The target is a DNA-binding HxlR family transcriptional regulator from Methanococcus maripaludis, possibly a single domain of it.

Target sequence: MILKLINKKHVKEILYLLNSADELYFAEICKNIPEAHNGSINRTLQELYDFKMVSKREEGTTKLSKTFYSISILGMESLKFYELEEKLEEKYCTNGPII

Starting nanobody (VHH) sequence: QVQLVESGGGLVQVGGSLRLSCVVSGSIFRYVTIGWYRQAPGKRREMVADINKDGGTEYAGSVKGRFTISRDNAKKTSYLQMNNVKPEDTGVYYCRLKFYRSYWGQGTQVTVSS

Folding the sequences together gives this model.
Amino acid sequence: MILKLINKKHVKEILYLLNSADELYFAEICKNIPEAHNGSINRTLQELYDFKMVSKREEGTTKLSKTFYSISILGMESLKFYELEEKLEEKYCTNGPII
Amino acid sequence: QVQLVESGGGLVQVGGSLRLSCVVSGSIFRYVTIGWYRQAPGKRREMVADINKDGGTEYAGSVKGRFTISRDNAKKTSYLQMNNVKPEDTGVYYCRLKFYRSYWGQGTQVTVSS
């Protein structure tokens, strides 16, 4: 289920990062989410790929290849859940000068 | 982690100019939208300008034509050029980095005097 997946640890960070960049390889993703362990990011990327929220492509040969990740249309549309959550919380749950 | 530090605030005469800077720590800078917000005493924080990773800009109606937002990815810095300032531009100016959450600077005071 989409909501279950997007609520998993690091999914929000990965989807926003890939939405901001056209394409990133694994090490670049890890560099930009330094609070997460590389193994956790790798497992999360695999889940997102299996659910078709990210796409991947290989570049190079078998021993020197890089795997590049990009956000899919489903991934981009799923960001609307985070945006709606933020909007509702801002309007109804917090009413201050700092958001 | 990600930290934002604003500078360049101060006293400026009506009709004058001032340039604010926001230095961001972290390589994420080039991938995200940077925004400038302001808060006058007794008022809510309001959007002033945004600049996306590709250089596209958006401005509040009250500052359009007077303020210019820019970014320098090599220096990880956003600038807000404030021209023809008015008394209503007085307030604390904050930069905002829009990633999976918003990161905010500490703010820099701008005071427009007549």

Residues are numbered sequentially along each chain, not by an antibody numbering scheme. The site is a mostly helical surface of the target, comprising Lys12, Glu13, Tyr16, Leu17, Ser20, Ala21, Lys31, Asn32 and Glu86, with Leu24 and Ile33 in loops.

In the starting complex, binder Ser27 and Ile28 in CDR1 hydrogen-bond to target Asn32, while binder Tyr31 lies against target Ala21 and Leu24. Tyr31 and Lys53 of CDR2 both hydrogen-bond to target Ser20. In CDR3, Arg96 forms a salt bridge with target Glu86, Phe99 rests on target Tyr16 and Leu17, and Tyr100 covers target Lys12, Glu13 and Tyr16. Framework Arg44 hydrogen-bonds to target Asn95.

All structures and outcomes here are model predictions, and none has been checked by experiment. Each trial makes one substitution in the best design so far, called the reference.

## Trial 1: position 32

Changing binder Val32 to Ala in CDR1 puts the design ahead of the start in the prediction. Neither residue touches the target consistently, but contacts shift elsewhere. Binder Tyr31 gains target Leu17, Phe99 gains target Ser20, and Lys98 forms a salt bridge with target Glu86. Tyr31 loses Leu24 and its backbone hydrogen bond to Ser20, and binder Lys53 stops packing against Ser20. The smaller side chain may let the loops settle differently. This variant becomes the reference.

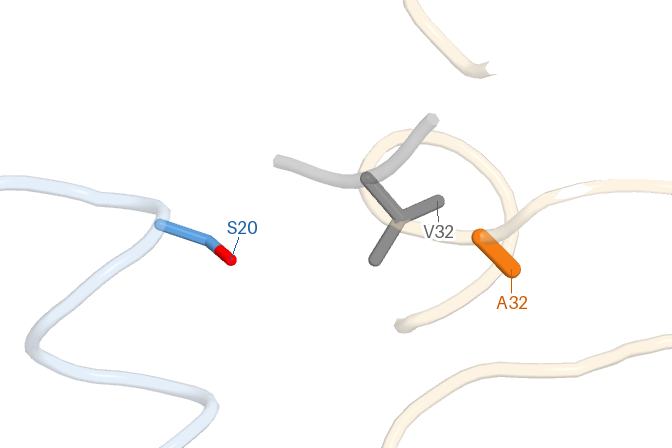
Val32 to Ala near target Ser20, with the old side chain in gray, the new one in orange and target residues in blue. Here and below, any dashes link polar atoms that lie close in one sampled model; the text goes by what most predictions agree on, which may be fewer bonds.

## Trial 2: position 103

Tyr103 to Arg in CDR3 is predicted to be severely damaging. In the reference, the tyrosine hydrogen-bonds to target Glu35. Arginine could in principle pair with that carboxylate, yet the variant has no reliable placement on the target. A complementary charge apparently cannot stand in for the rigid ring, and Tyr103 stays.

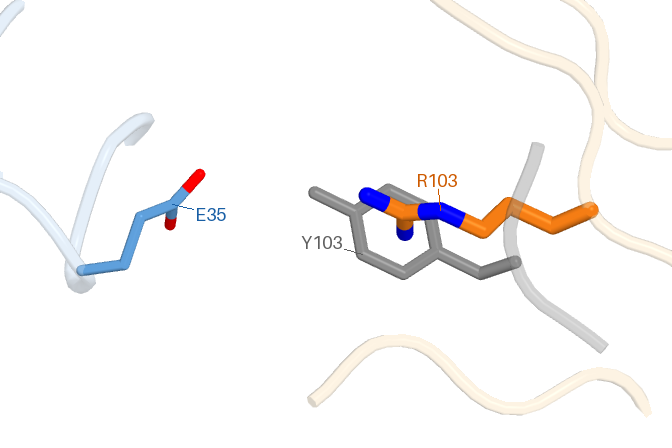
Tyr103 to Arg, shown with target Glu35.

## Trial 3: position 28

With Ile28 changed to Pro in CDR1, the nanobody is much less likely to bind, by the model. Isoleucine lies against target Asn32, whereas the proline variant yields no dependable complex. Proline is shorter and restricts the backbone, so it may both weaken this packing and distort the loop. The substitution is dropped.

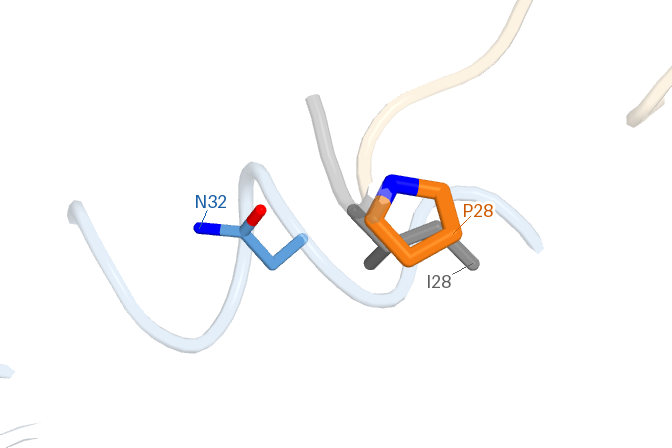
Ile28 to Pro beside target Asn32.

## Trial 4: position 31

Tyr31 to Leu in CDR1 scores far below the reference. The tyrosine ring covers target Leu17, Ser20 and Ala21, a largely nonpolar patch. Leucine is also hydrophobic, but the model cannot position this variant with confidence. The patch may need the reach and flat face of a ring, and Tyr31 is retained.

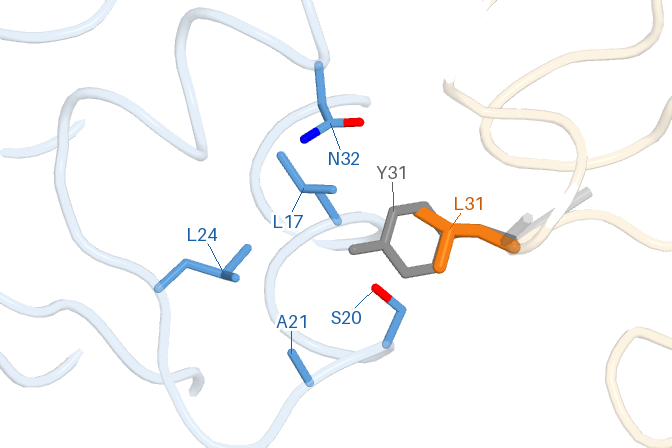
Tyr31 to Leu among target Leu17, Ser20, Ala21, Leu24 and Asn32.

## Trial 5: position 27

Ser27 to Gly in CDR1 comes out far behind in the prediction. Serine hydrogen-bonds to target Asn32, and with glycine the binding geometry becomes uncertain. Removing the side chain takes away a hydroxyl and adds backbone flexibility, either of which could unsettle the loop. The reference is unchanged.

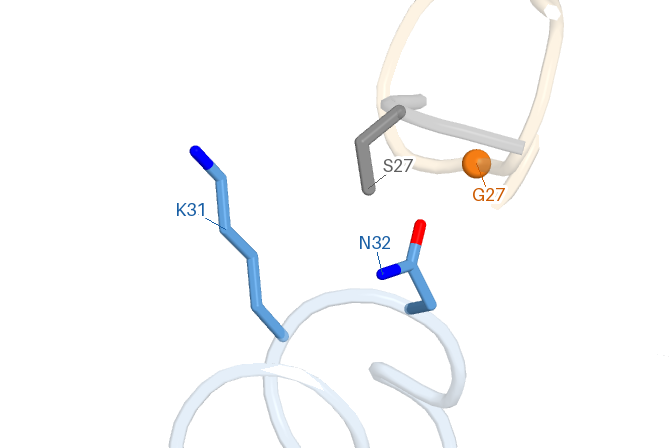
Ser27 to Gly near target Lys31 and Asn32, with the variant superimposed on the reference pose.

## Trial 6: position 31

The substitution of Tyr31 to Pro is predicted to be highly damaging. No credible arrangement replaces the one in which tyrosine covers target Leu17, Ser20 and Ala21. Like leucine, proline lacks a broad aromatic surface, and it also constrains the CDR1 backbone. It is not carried forward.

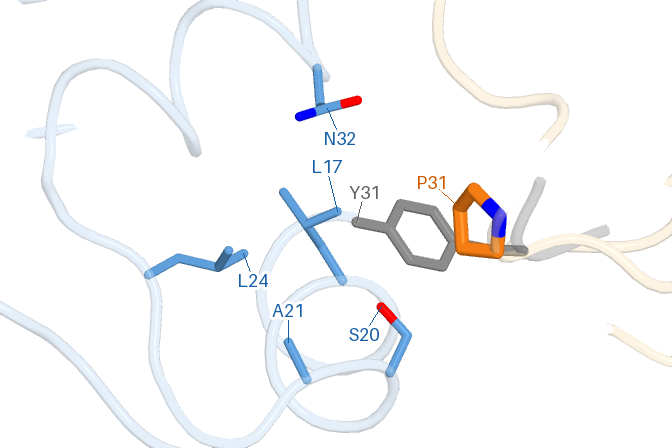
Tyr31 to Pro, with target Leu17, Ser20, Ala21, Leu24 and Asn32.

## Trial 7: position 27

Ser27 to Tyr makes binding far less likely, by the model. The complex is too uncertain to show any replacement for the serine's hydrogen bond to target Asn32. Tyrosine has a hydroxyl, but holds it much farther from the backbone on a bulky ring. Together with the glycine result, this suggests a need for a small polar side chain, and Ser27 remains.

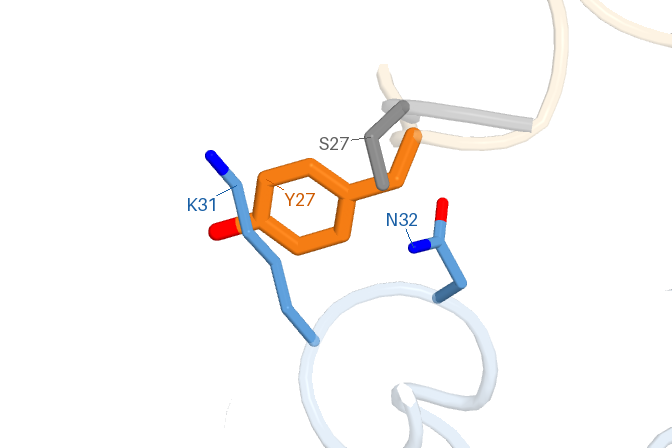
Ser27 to Tyr near target Lys31 and Asn32, overlaid on the reference pose.

## Trial 8: position 103

The Tyr103 to His variant scores far below the reference and is set aside. Histidine is aromatic and can donate a hydrogen bond, but it is shorter than the tyrosine that reaches target Glu35, and no trustworthy pose emerges. The arginine and histidine results could reflect either that bond or a role for tyrosine in supporting CDR3.

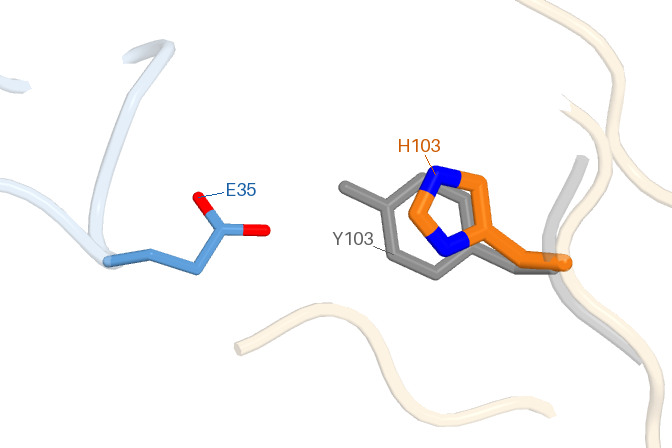
Tyr103 to His with target Glu35, the variant placed on the reference pose.

## Trial 9: position 100

Tyr100 to Trp in CDR3 is predicted to be advantageous. In the reference, tyrosine packs against target Glu13 and Tyr16 and hydrogen-bonds to the backbone of target Asn32. Tryptophan gives up that bond but keeps both packing partners, adds target Lys12 and Leu17, and makes a backbone hydrogen bond to Lys12. Its larger ring system probably covers more of the helix, including the nonpolar stems of the charged residues.

Binder Tyr103 loses its hydrogen bond to target Glu35, so that bond is dispensable in this setting. The new reference carries Ala32 and Trp100.

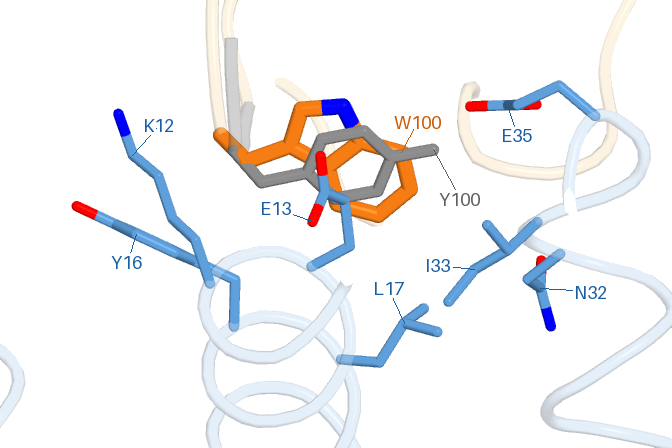
Tyr100 to Trp, with target Lys12, Glu13, Tyr16, Leu17, Asn32, Ile33 and Glu35.

## Trial 10: position 31

Tyr31 to Phe is predicted to be tolerated, scoring about level with the reference. Both rings lie against target Leu17 and Ser20. Given the leucine and proline results, the aromatic ring appears to matter, while the hydroxyl adds little. With no clear gain, the reference keeps tyrosine.

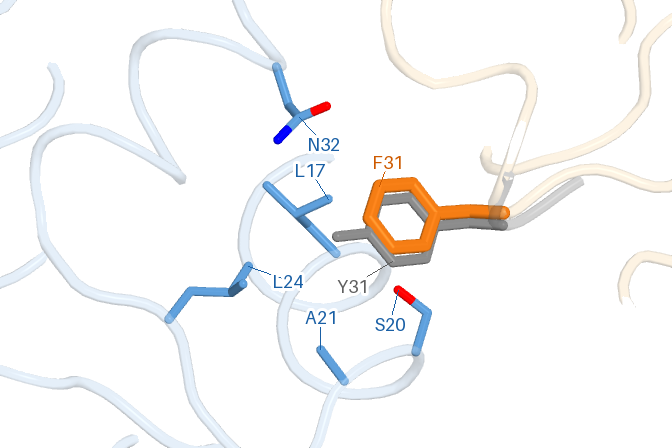
Tyr31 to Phe, alongside target Leu17, Ser20, Ala21, Leu24 and Asn32.

## Trial 11: position 100

Changing Trp100 to His leaves the design far behind in the prediction. Tryptophan spans target Lys12, Glu13, Tyr16 and Leu17, while the histidine variant cannot be placed reliably. A small, polar ring probably covers too little of this surface, so aromatic character alone seems insufficient. Trp100 stays.

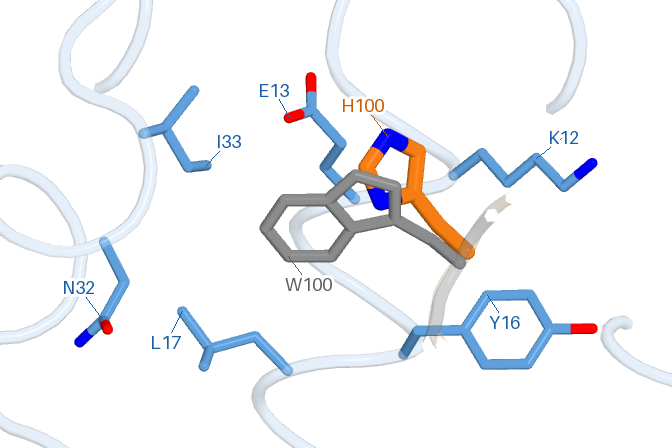
Trp100 to His, with target Lys12, Glu13, Tyr16, Leu17, Asn32 and Ile33.

## Trial 12: position 99

A design with Phe99 changed to Tyr in CDR3 is much less likely to bind, by the model. Phenylalanine sits against target Tyr16, Leu17 and Ser20, and adding one hydroxyl leaves the complex poorly defined. There may be no room for the extra atom, or no partner to offset burying a polar group. The variant is discarded.

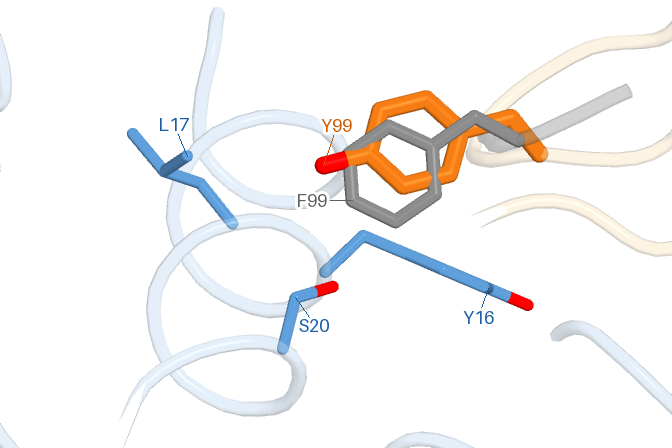
Phe99 to Tyr beside target Tyr16, Leu17 and Ser20.

## Trial 13: position 100

Trp100 to Arg is predicted to be strongly damaging and is not kept. Arginine might pair with target Glu13, but it would also bring positive charge near target Lys12 and remove the broad ring lying on Tyr16 and Leu17. The model finds no convincing pose, consistent with a surface that favors packing over charge pairing.

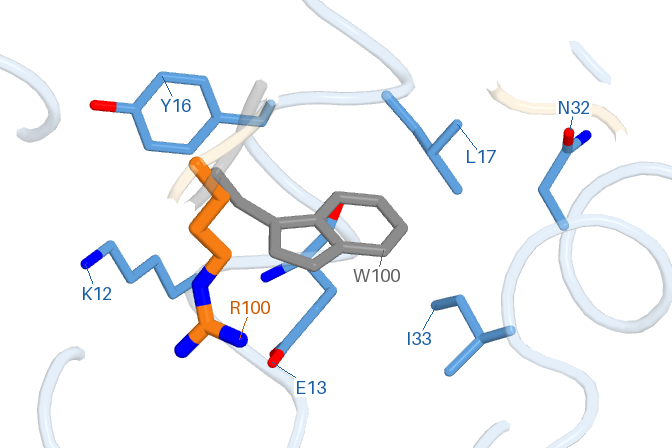
Trp100 to Arg, superimposed on the reference pose, with target Lys12, Glu13, Tyr16, Leu17, Asn32 and Ile33.

## Trial 14: position 99

Phe99 to Trp scores far below the reference. The phenylalanine's contacts with target Tyr16, Leu17 and Ser20 give way to an uncertain complex. Both tyrosine and tryptophan enlarge the side chain and add a polar atom, which suggests a confined, nonpolar space. The reference does not change.

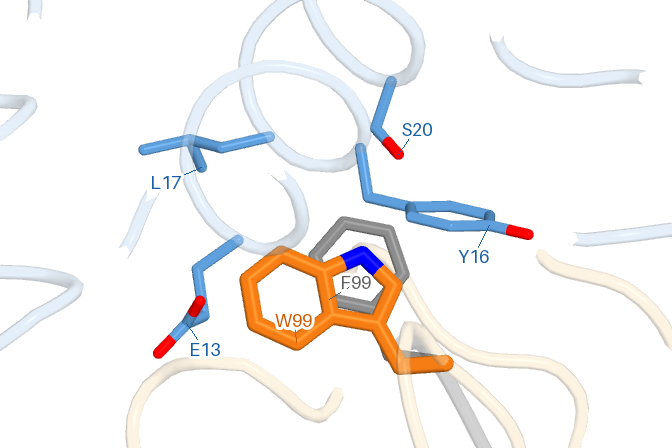
Phe99 to Trp near target Glu13, Tyr16, Leu17 and Ser20.

## Trial 15: position 100

In the prediction, Trp100 to Asn comes out far behind. A short amide offers little of the surface that tryptophan lays across target Lys12, Glu13, Tyr16 and Leu17, and the variant has no well-supported pose. As with histidine and arginine, the likely cost is the loss of a large hydrophobic ring. Trp100 is retained.

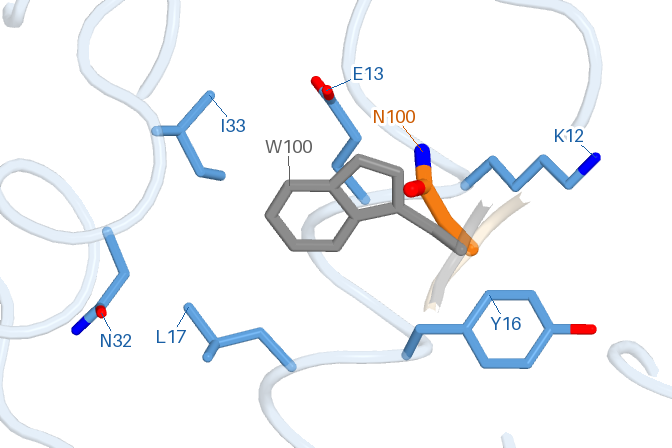
Trp100 to Asn, with target Lys12, Glu13, Tyr16, Leu17, Asn32 and Ile33.

## Trial 16: position 28

Ile28 to His makes the nanobody far less likely to bind, by the model. Isoleucine packs against target Asn32, which histidine only grazes. Binder Ser27 also loses its hydrogen bond to Asn32, and binder Trp100 loses contact with target Leu17. Alongside the proline result, this suggests that isoleucine's branched, nonpolar shape helps seat CDR1, with effects reaching CDR3. Ile28 stays.

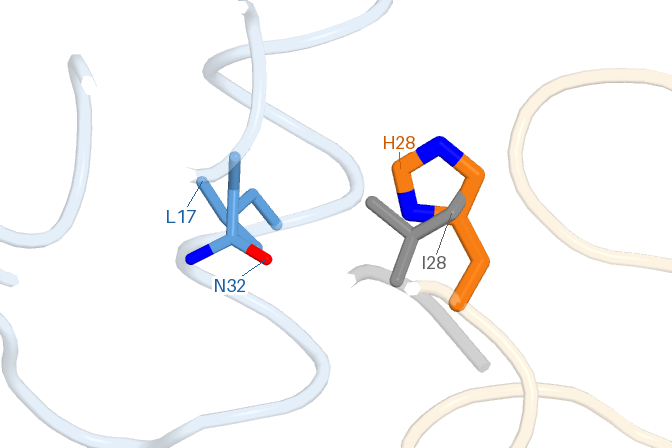
Ile28 to His near target Leu17 and Asn32.

## Trial 17: position 99

Phe99 to Leu scores above the reference. Phenylalanine contacts target Tyr16, Leu17 and Ser20, whereas leucine keeps only Tyr16, and binder Trp100 also loses Leu17. In exchange, binder Tyr31 regains its backbone hydrogen bond to target Ser20 and packs against target Asn32, while binder Lys53 hydrogen-bonds to the Ser20 backbone. A smaller nonpolar residue may let CDR1 and CDR2 settle onto the target, which would also fit the poor results with tyrosine and tryptophan. Leu99 is carried forward.

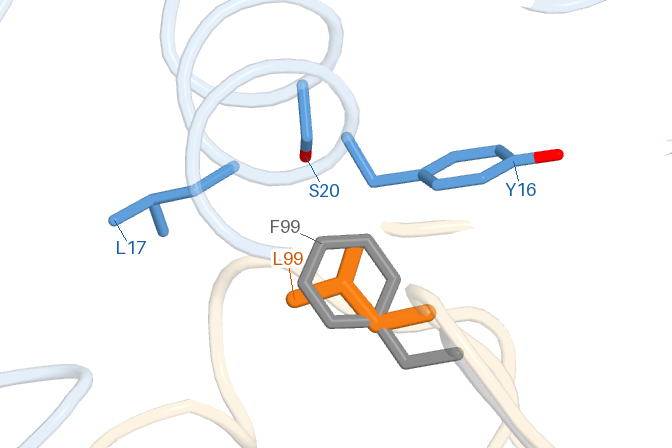
Phe99 to Leu beside target Tyr16, Leu17 and Ser20.

## Overall result

The best design combines Val32 to Ala, Tyr100 to Trp and Phe99 to Leu. It comes out far ahead of the start in the prediction, and its interface is modelled with confidence.

Final sequence: QVQLVESGGGLVQVGGSLRLSCVVSGSIFRYATIGWYRQAPGKRREMVADINKDGGTEYAGSVKGRFTISRDNAKKTSYLQMNNVKPEDTGVYYCRLKLWRSYWGQGTQVTVSS

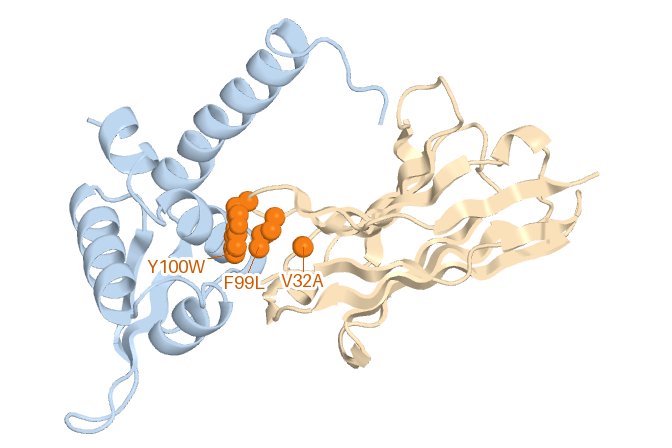
The whole final complex, with the target in pale blue, the binder in pale orange and the side chains that differ from the start as orange spheres.

## What the target wants from a binder

In CDR3, the predictions favor a large aromatic side chain at binder position 100, with tryptophan the best of those tried, lying across target Lys12, Glu13 and Tyr16. Position 99 does best with a smaller nonpolar residue, leucine, against target Tyr16. In CDR1, they favor small, polar Ser27 and branched, nonpolar Ile28 at target Asn32, tyrosine or phenylalanine at 31 over target Leu17 and Ser20, and alanine over valine at 32, which acts without steady target contact. Binder Lys53 and Lys98 add a hydrogen bond to target Ser20 and a salt bridge to target Glu86, although neither position was varied.

The predictions argue against glycine or tyrosine at 27, proline or histidine at 28, leucine or proline at 31, rings larger than phenylalanine at 99, and histidine, arginine or asparagine at 100. They also favor keeping Tyr103 over arginine or histidine, even though its bond to the target is absent from the final complex.